The binder covers a patch of helices and loops on the phage PhiH1 repressor protein from Halobacteria, where the target's nonpolar valine and aromatic tyrosine lie among polar and charged side chains. All structures and outcomes here are computed, with none measured in a laboratory.

Target sequence: MRERADWMVPTDDAILEYVRDAGEVPPAVIGRNIDSHPNYTGQRCRNLADHELLDRKSDGYYSLTELGARYLDETLEPGELETG

Starting nanobody: QVQLVETGGGLVQPGGSLRLSCTASGFTFSDNYMYWVRQAPGKGLEWLSEISGDGSYTSYADSVKGRFTISRDNAKNTLYLQMNSLQPDDTAVYFCAKPKNKYGYSSPDDFYWGQGTQVTVSS

Co-folded model of the target and the binder:
Amino acid sequence: MRERADWMVPTDDAILEYVRDAGEVPPAVIGRNIDSHPNYTGQRCRNLADHELLDRKSDGYYSLTELGARYLDETLEPGELETG
Amino acid sequence: QVQLVETGGGLVQPGGSLRLSCTASGFTFSDNYMYWVRQAPGKGLEWLSEISGDGSYTSYADSVKGRFTISRDNAKNTLYLQMNSLQPDDTAVYFCAKPKNKYGYSSPDDFYWGQGTQVTVSS
Repeated sequence: MRERADWMVPTDDAILEYVRDAGEVPPAVIGRNIDSHPNYTGQRCRNLADHELLDRKSDGYYSLTELGARYLDETLEPGELETG
Repeated sequence: QVQLVETGGGLVQPGGSLRLSCTASGFTFSDNYMYWVRQAPGKGLEWLSEISGDGSYTSYADSVKGRFTISRDNAKNTLYLQMNSLQPDDTAVYFCAKPKNKYGYSSPDDFYWGQGTQVTVSS
């Protein structure tokens, strides 16, 4: 079971899983592939990057970080996602 | 003023079903993503499901996928959670939630919450 933080919604898992498989992608591509609206997807991507699960590039593309990969692989230490 | 009222909780045996309702007022219901969230005793929040304003997008936590179904009736300003195959681990207070901003939120403080409804699955 993944160590979910109190701020994470189900769409966040879908985003992280897609980016793990697809590599560096923009929110519009993510949204189409997980069937989420682009604006909502974009907001969740920004939140995930603020929490260091995604790496946001200056052109608005996102890639999975080491922390994000460990979250998906269930290898986080307790509390690692509780940063403000 | 935004109000969210959950009903439909109760005591159920393992394997049973319940349907939760959340009646919303004080905002344009059909314009807002809505969420079901639960909190087991002594535990943090678990975000279970989300649904877009028009109902065209839904998503579920792995823990409830295939057992729970989120839906909404925008004519009645009501959000629903159909819960099937309930297990003791589903025992919790269930909340519906509405974001304060249309999309942008990063903490529970960015939401309006109902008072919650208790679901107890007795083993």

Numbering is sequential along each chain, and the nanobody's binding loops are CDR1, CDR2 and CDR3. Each mutant changes the best binder so far, called the reference.

Problem: Y35F and E50L replace CDR1 Tyr35 and CDR2 Glu50. Both touch target Val9 and hydrogen-bond to target Tyr40, and Glu50 also bonds to target Thr11. Would this mutant be predicted to bind less well than the starting design?

Solution: Yes, less well, with no reliable pose. Neither new side chain can form those hydrogen bonds, a likely cost, though the two effects cannot be separated.

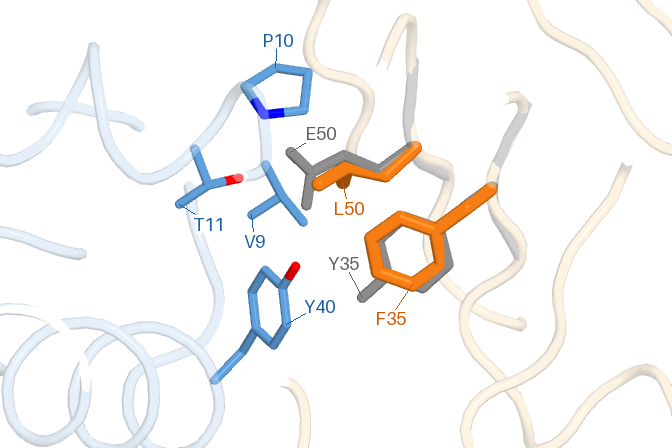
Y35F and E50L are overlaid on the earlier pose, with old side chains gray, new ones orange, and target Val9, Thr11 and Tyr40 blue. Dashes in these pictures mark polar contacts in a single prediction; the text goes by what most predictions agree on, which may be fewer bonds.

Problem: G53E replaces a CDR2 glycine with no lasting contact, and Y105F removes the hydroxyl from CDR3 Tyr105, which meets target Tyr40 and Arg44. Is this predicted to be the better binder?

Solution: Yes, and it becomes the reference. Phe105 rests against target Val9 and Arg44, with backbone hydrogen bonds to Arg44 and Asn47. Target Asp6 gains contact with binder Pro108 and loses its bond to binder Leu45. A less polar ring may suit the valine, although G53E could also contribute.

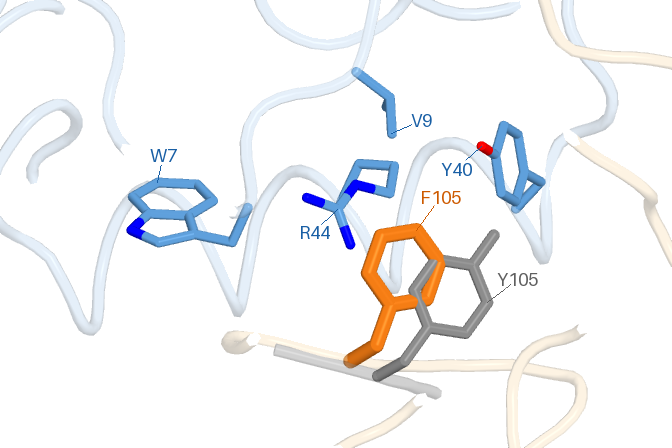
Y105F is shown with target Trp7, Val9, Tyr40 and Arg44.

Problem: Y33W in CDR1, with E50H and Y57T in CDR2, replaces residues touching target Tyr40. Glu50 and Tyr57 also hydrogen-bond to target Thr11. Characterise the predicted binding.

Solution: It is greatly impaired, and the binder's placement is uncertain. Disrupted bonding around that threonine is a plausible cause.

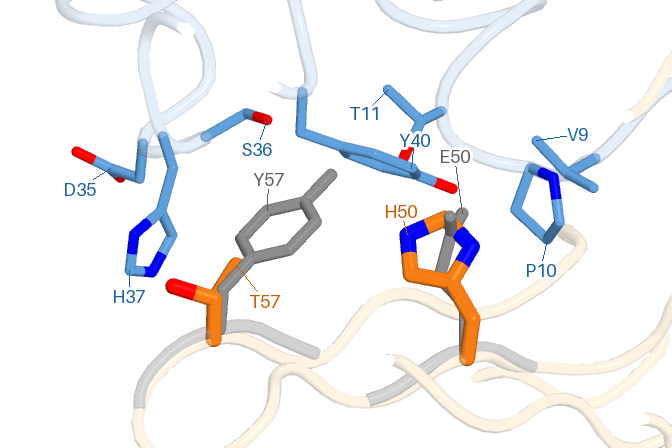
E50H and Y57T are overlaid on the earlier pose near target Thr11, Asp35 and Tyr40.

Problem: T28A, F105Y and S106I come together. CDR1 Thr28 has no steady contact, Phe105 lies against target Val9 and Arg44, and Ser106 grazes target Trp7, Asn47 and His51. Would you expect these changes to help engagement?

Solution: No, they should hinder it severely, and no dependable pose emerges. The starting design accommodates Tyr105, so suspicion falls more on isoleucine crowding a partly polar spot.

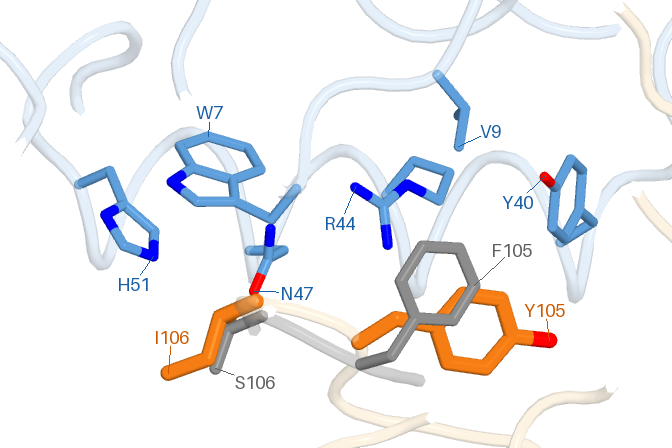
F105Y and S106I are overlaid on the earlier pose near target Trp7, Arg44 and Asn47.

Problem: F105N removes the ring beside target Val9 and Arg44, while S106F replaces the serine near target Asn47. Would modelled binding be weaker than the reference's?

Solution: Yes, far weaker, with the arrangement unresolved. A ring at binder position 106 apparently cannot stand in for one at 105.

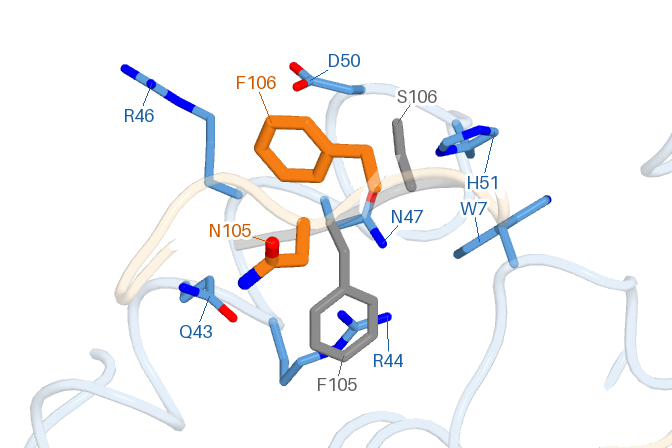
F105N and S106F are shown with target Trp7, Arg44, Asn47 and His51.

Problem: Y33W and Y35R replace CDR1 tyrosines contacting target Tyr40, and S56N alters a CDR2 serine brushing target His37. Is this mutant predicted to bind better?

Solution: No, much worse, and it cannot be placed reliably. Tryptophan may be too bulky, or arginine may bring charge against the target's nonpolar Val9.

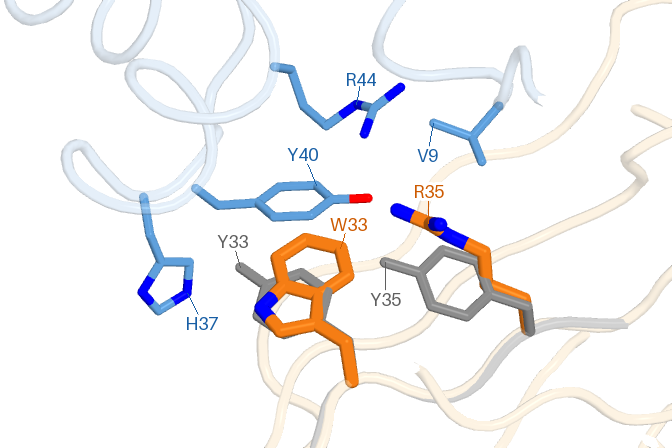
Y33W and Y35R are overlaid on the earlier pose near target Val9, Tyr40 and Arg44.

Problem: S56T and S106I enlarge serines that lightly touch the target, the first at His37 and the second at Trp7, Asn47 and His51. Characterise the computed outcome.

Solution: Binding is predicted to fall sharply, with no trustworthy pose. Both mutants carrying Ile106 fare badly, suggesting that position needs something small or polar, though neither isolates it.

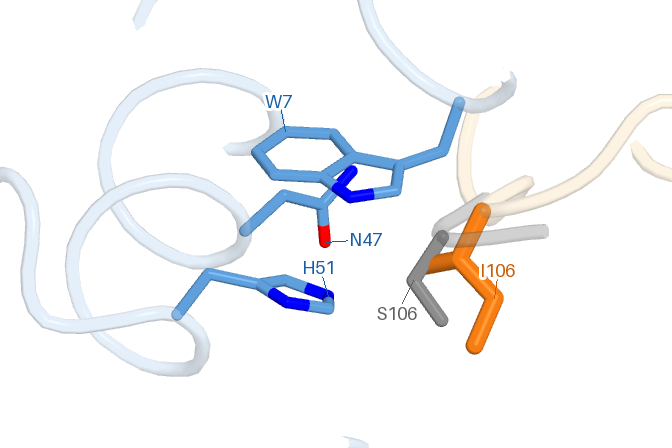
S106I is shown with target Trp7, Asn47 and His51.

Problem: D54S replaces a CDR2 aspartate without steady contacts, and F105R replaces the ring against target Val9 and Arg44. Would you expect this to help?

Solution: No, it should hinder engagement greatly. The new contacts are uncertain, but arginine could both sacrifice nonpolar packing and repel target Arg44.

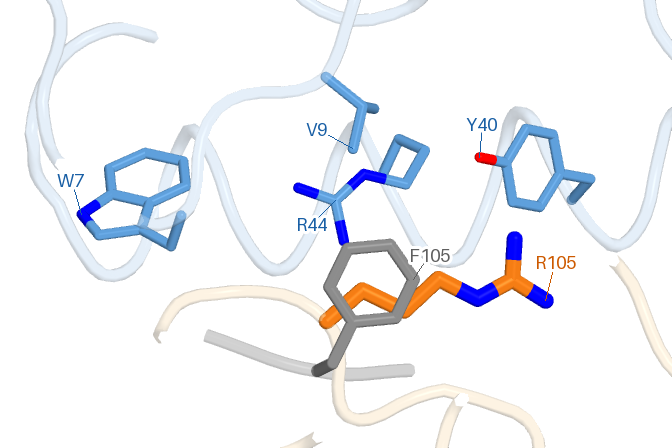
F105R is overlaid on the earlier pose near target Trp7, Val9 and Arg44.

Problem: Y103T shortens CDR3 Tyr103, which lies against target Asn39 and Gln43. Would this mutant be expected to bind less well?

Solution: Yes, far less well, and no convincing pose is found. Threonine probably cannot cover the surface that the ring reaches in this reference.

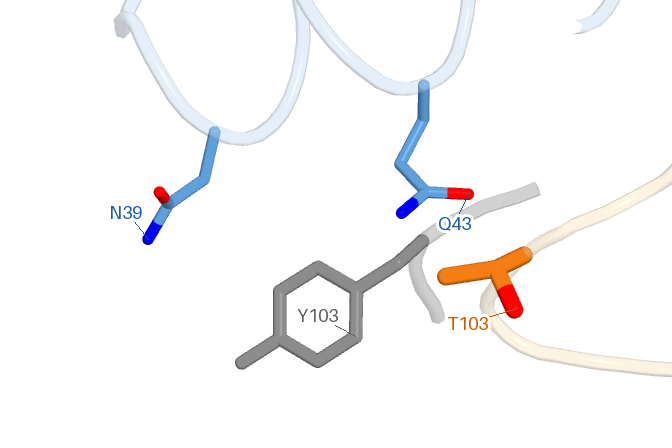
Y103T is shown with target Asn39 and Gln43.

Problem: G104L adds a side chain to CDR3 Gly104, which scarcely reaches target Gln43. Is this the better binder in the prediction?

Solution: Yes, and it becomes the reference. Leu104 presses against target Gln43, and binder Ser106 gains a hydrogen bond to target Asn47. Leucine may fill a gap while steadying the loop.

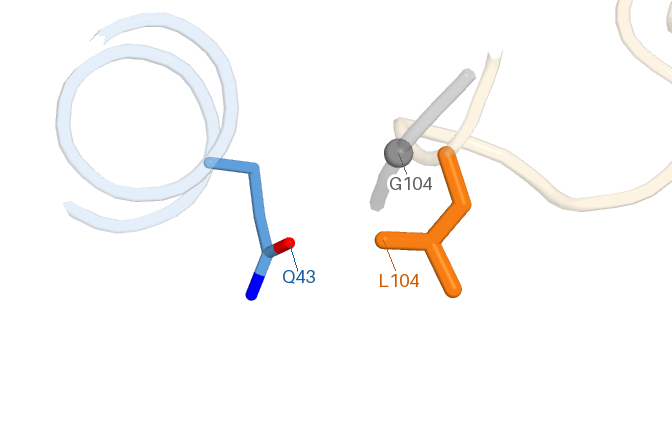
G104L is shown with target Gln43.

Problem: S52I enlarges CDR2 Ser52, which just brushes target His37. Characterise the predicted binding.

Solution: It is impaired. Ile52 fits against target His37 and Tyr40, but binder Ser56 loses its bond to His37, and binder Tyr103 loses contact with target Asn39 and Tyr40. The isoleucine may compete with the binder's tyrosine for space.

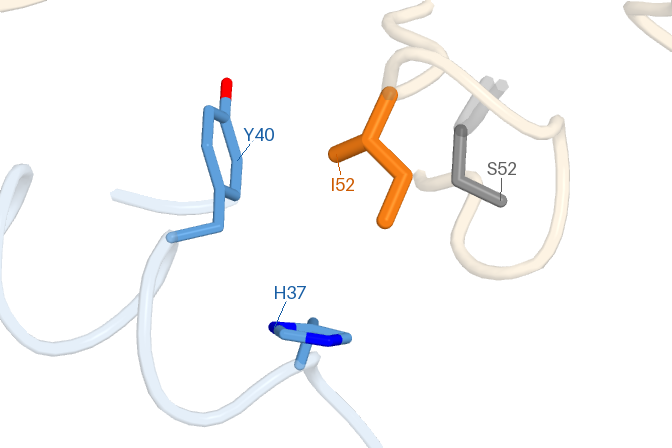
S52I is shown with target His37 and Tyr40.

Problem: Y103T is now made beside Leu104, removing a ring that touches target Asn39, Tyr40 and Gln43. Would you expect it to help here?

Solution: No, it should hinder engagement. Thr103 only grazes target Gln43, and binder Ser106 loses its bond to target Asn47. Nothing seems to replace the ring's packing.

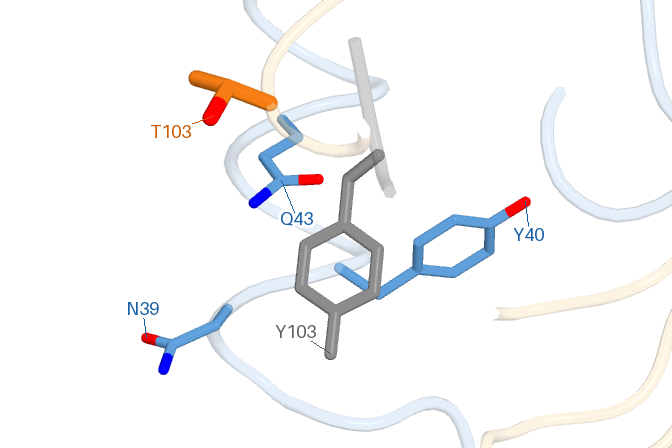
Y103T is shown with target Asn39, Tyr40 and Gln43.

Problem: S52I, Y103T and L104G replace the serine near target His37, the ring against target Asn39, Tyr40 and Gln43, and the leucine against Gln43. Would predicted binding be weaker than the reference's?

Solution: No, it is far stronger, and this mutant becomes the reference. Ile52 meets target His37 and Tyr40, while Thr103 hydrogen-bonds to the backbone of target Gln43. Binder Tyr33 gains a bond to that glutamine, and Phe105 reaches target Trp7. Some contacts go, including binder Ser56's bond to target His37 and Phe105's backbone bond to target Arg44.

Only Ile52 distinguishes this design from the first Y103T mutant, so it is decisive in this setting, despite hurting beside Tyr103 and Leu104. Plausibly, the slimmer CDR3 makes room for isoleucine, which supplies the packing that the ring leaves behind.

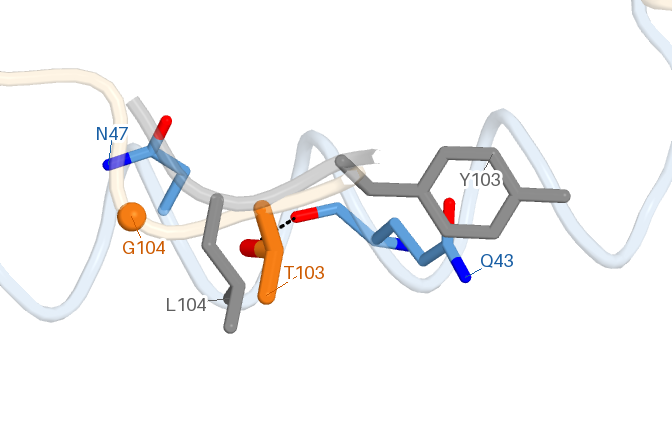
Y103T and L104G are shown with target Gln43 and Asn47, the old binder overlaid on the new pose.

Problem: S59Y replaces CDR2 Ser59, in light contact with target Pro10 and Thr11. Is this predicted to be the better binder?

Solution: No, it is far worse, with no settled placement. The large ring may crowd the hydrogen bonds around target Thr11.

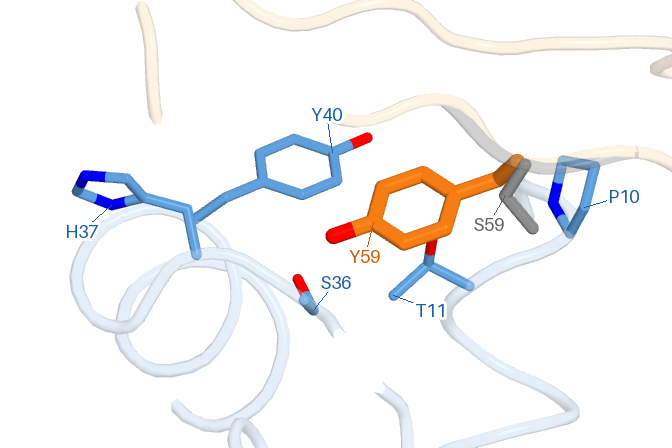
S59Y is overlaid on the earlier pose near target Pro10, Thr11 and Tyr40.

Problem: Y33F and Y57T replace tyrosines that touch target Tyr40 and hydrogen-bond to target Gln43 and Thr11, respectively. Characterise the modelled binding.

Solution: It is severely impaired, and the pose is doubtful. Both bonds are probably lost, along with Tyr57's cover of target Asp35 and Ser36, but neither change can be blamed alone.

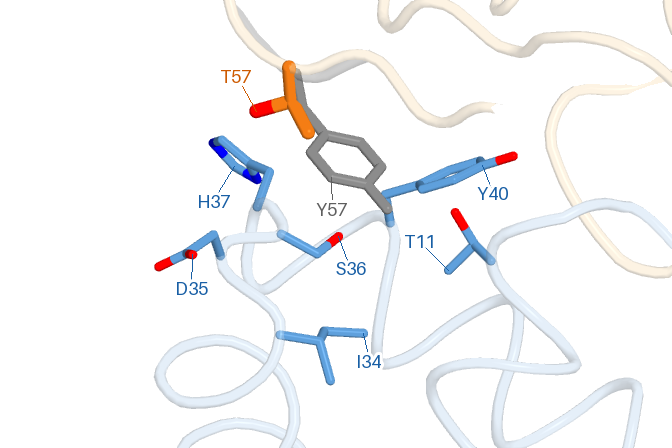
Y57T is overlaid on the earlier pose near target Thr11, Asp35, Ser36 and Tyr40.

Problem: E50T and Y57T shorten the residues bonded to target Thr11, and P108E replaces the CDR3 proline against target Asp6. Would you expect better engagement?

Solution: No, it should be much poorer, and no clear pose results. The threonines are probably too short to keep those bonds, and glutamate may repel target Asp6.

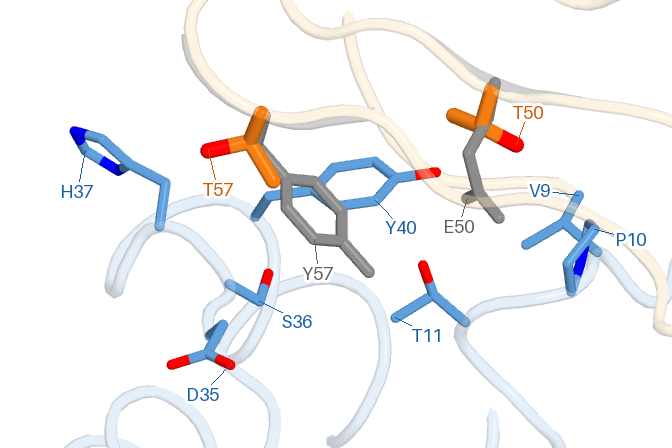
E50T and Y57T are overlaid on the earlier pose near target Val9, Thr11 and Tyr40.

Problem: E50M, S56N and P108H replace the glutamate bonded to target Thr11 and Tyr40, the serine near target His37, and the proline against target Asp6. Would this mutant be predicted to bind less well?

Solution: Yes, far less well, leaving its contacts unclear. Methionine offers length without the carboxylate's hydrogen bonds, a likely cost, though the other changes may matter too.

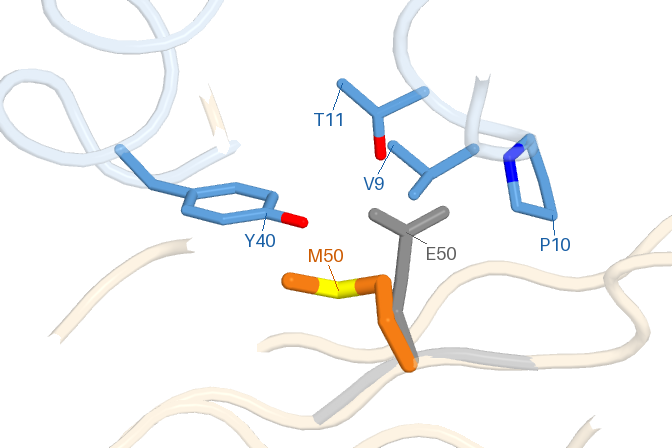
E50M is overlaid on the earlier pose near target Val9, Thr11 and Tyr40.

The best design overall carries S52I, G53E, Y103T and Y105F, with position 104 back to glycine. Its modelled interface is confident, and it is predicted to bind far better than the start.

Final sequence: QVQLVETGGGLVQPGGSLRLSCTASGFTFSDNYMYWVRQAPGKGLEWLSEIIEDGSYTSYADSVKGRFTISRDNAKNTLYLQMNSLQPDDTAVYFCAKPKNKTGFSSPDDFYWGQGTQVTVSS

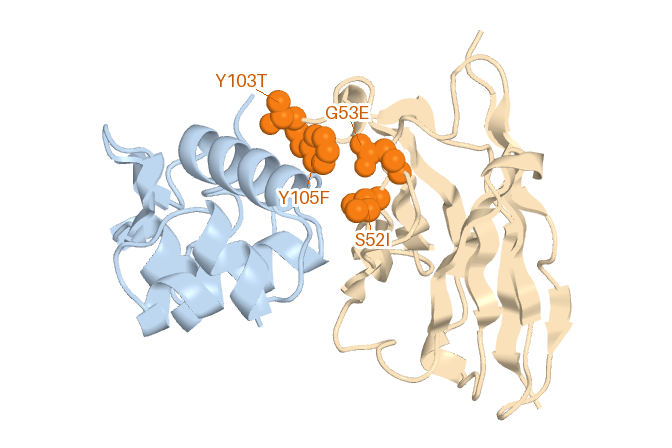
The final complex shows the target in pale blue, the binder in pale orange, and side chains differing from the start as orange spheres.

The predictions favor a binder that surrounds target Val9, Thr11 and Tyr40 with packing and hydrogen bonds, using glutamate at binder position 50 and tyrosines at 33, 35 and 57, although these are only tested in combinations. Framework Trp47 and CDR3 Pro108 hold target Asp6. Phenylalanine at 105 suits target Trp7, Val9 and Arg44, while the small, polar Ser106 bonds to target His51. Isoleucine at 52 is favored together with the compact Thr103 and Gly104, so changes that hurt separately can be worth combining.

The predictions argue against bulk at binder position 59 and, less directly, against bulk at 106, polar or positive replacements for the ring at 105, and removing the hydrogen-bond partners of target Thr11 and Tyr40.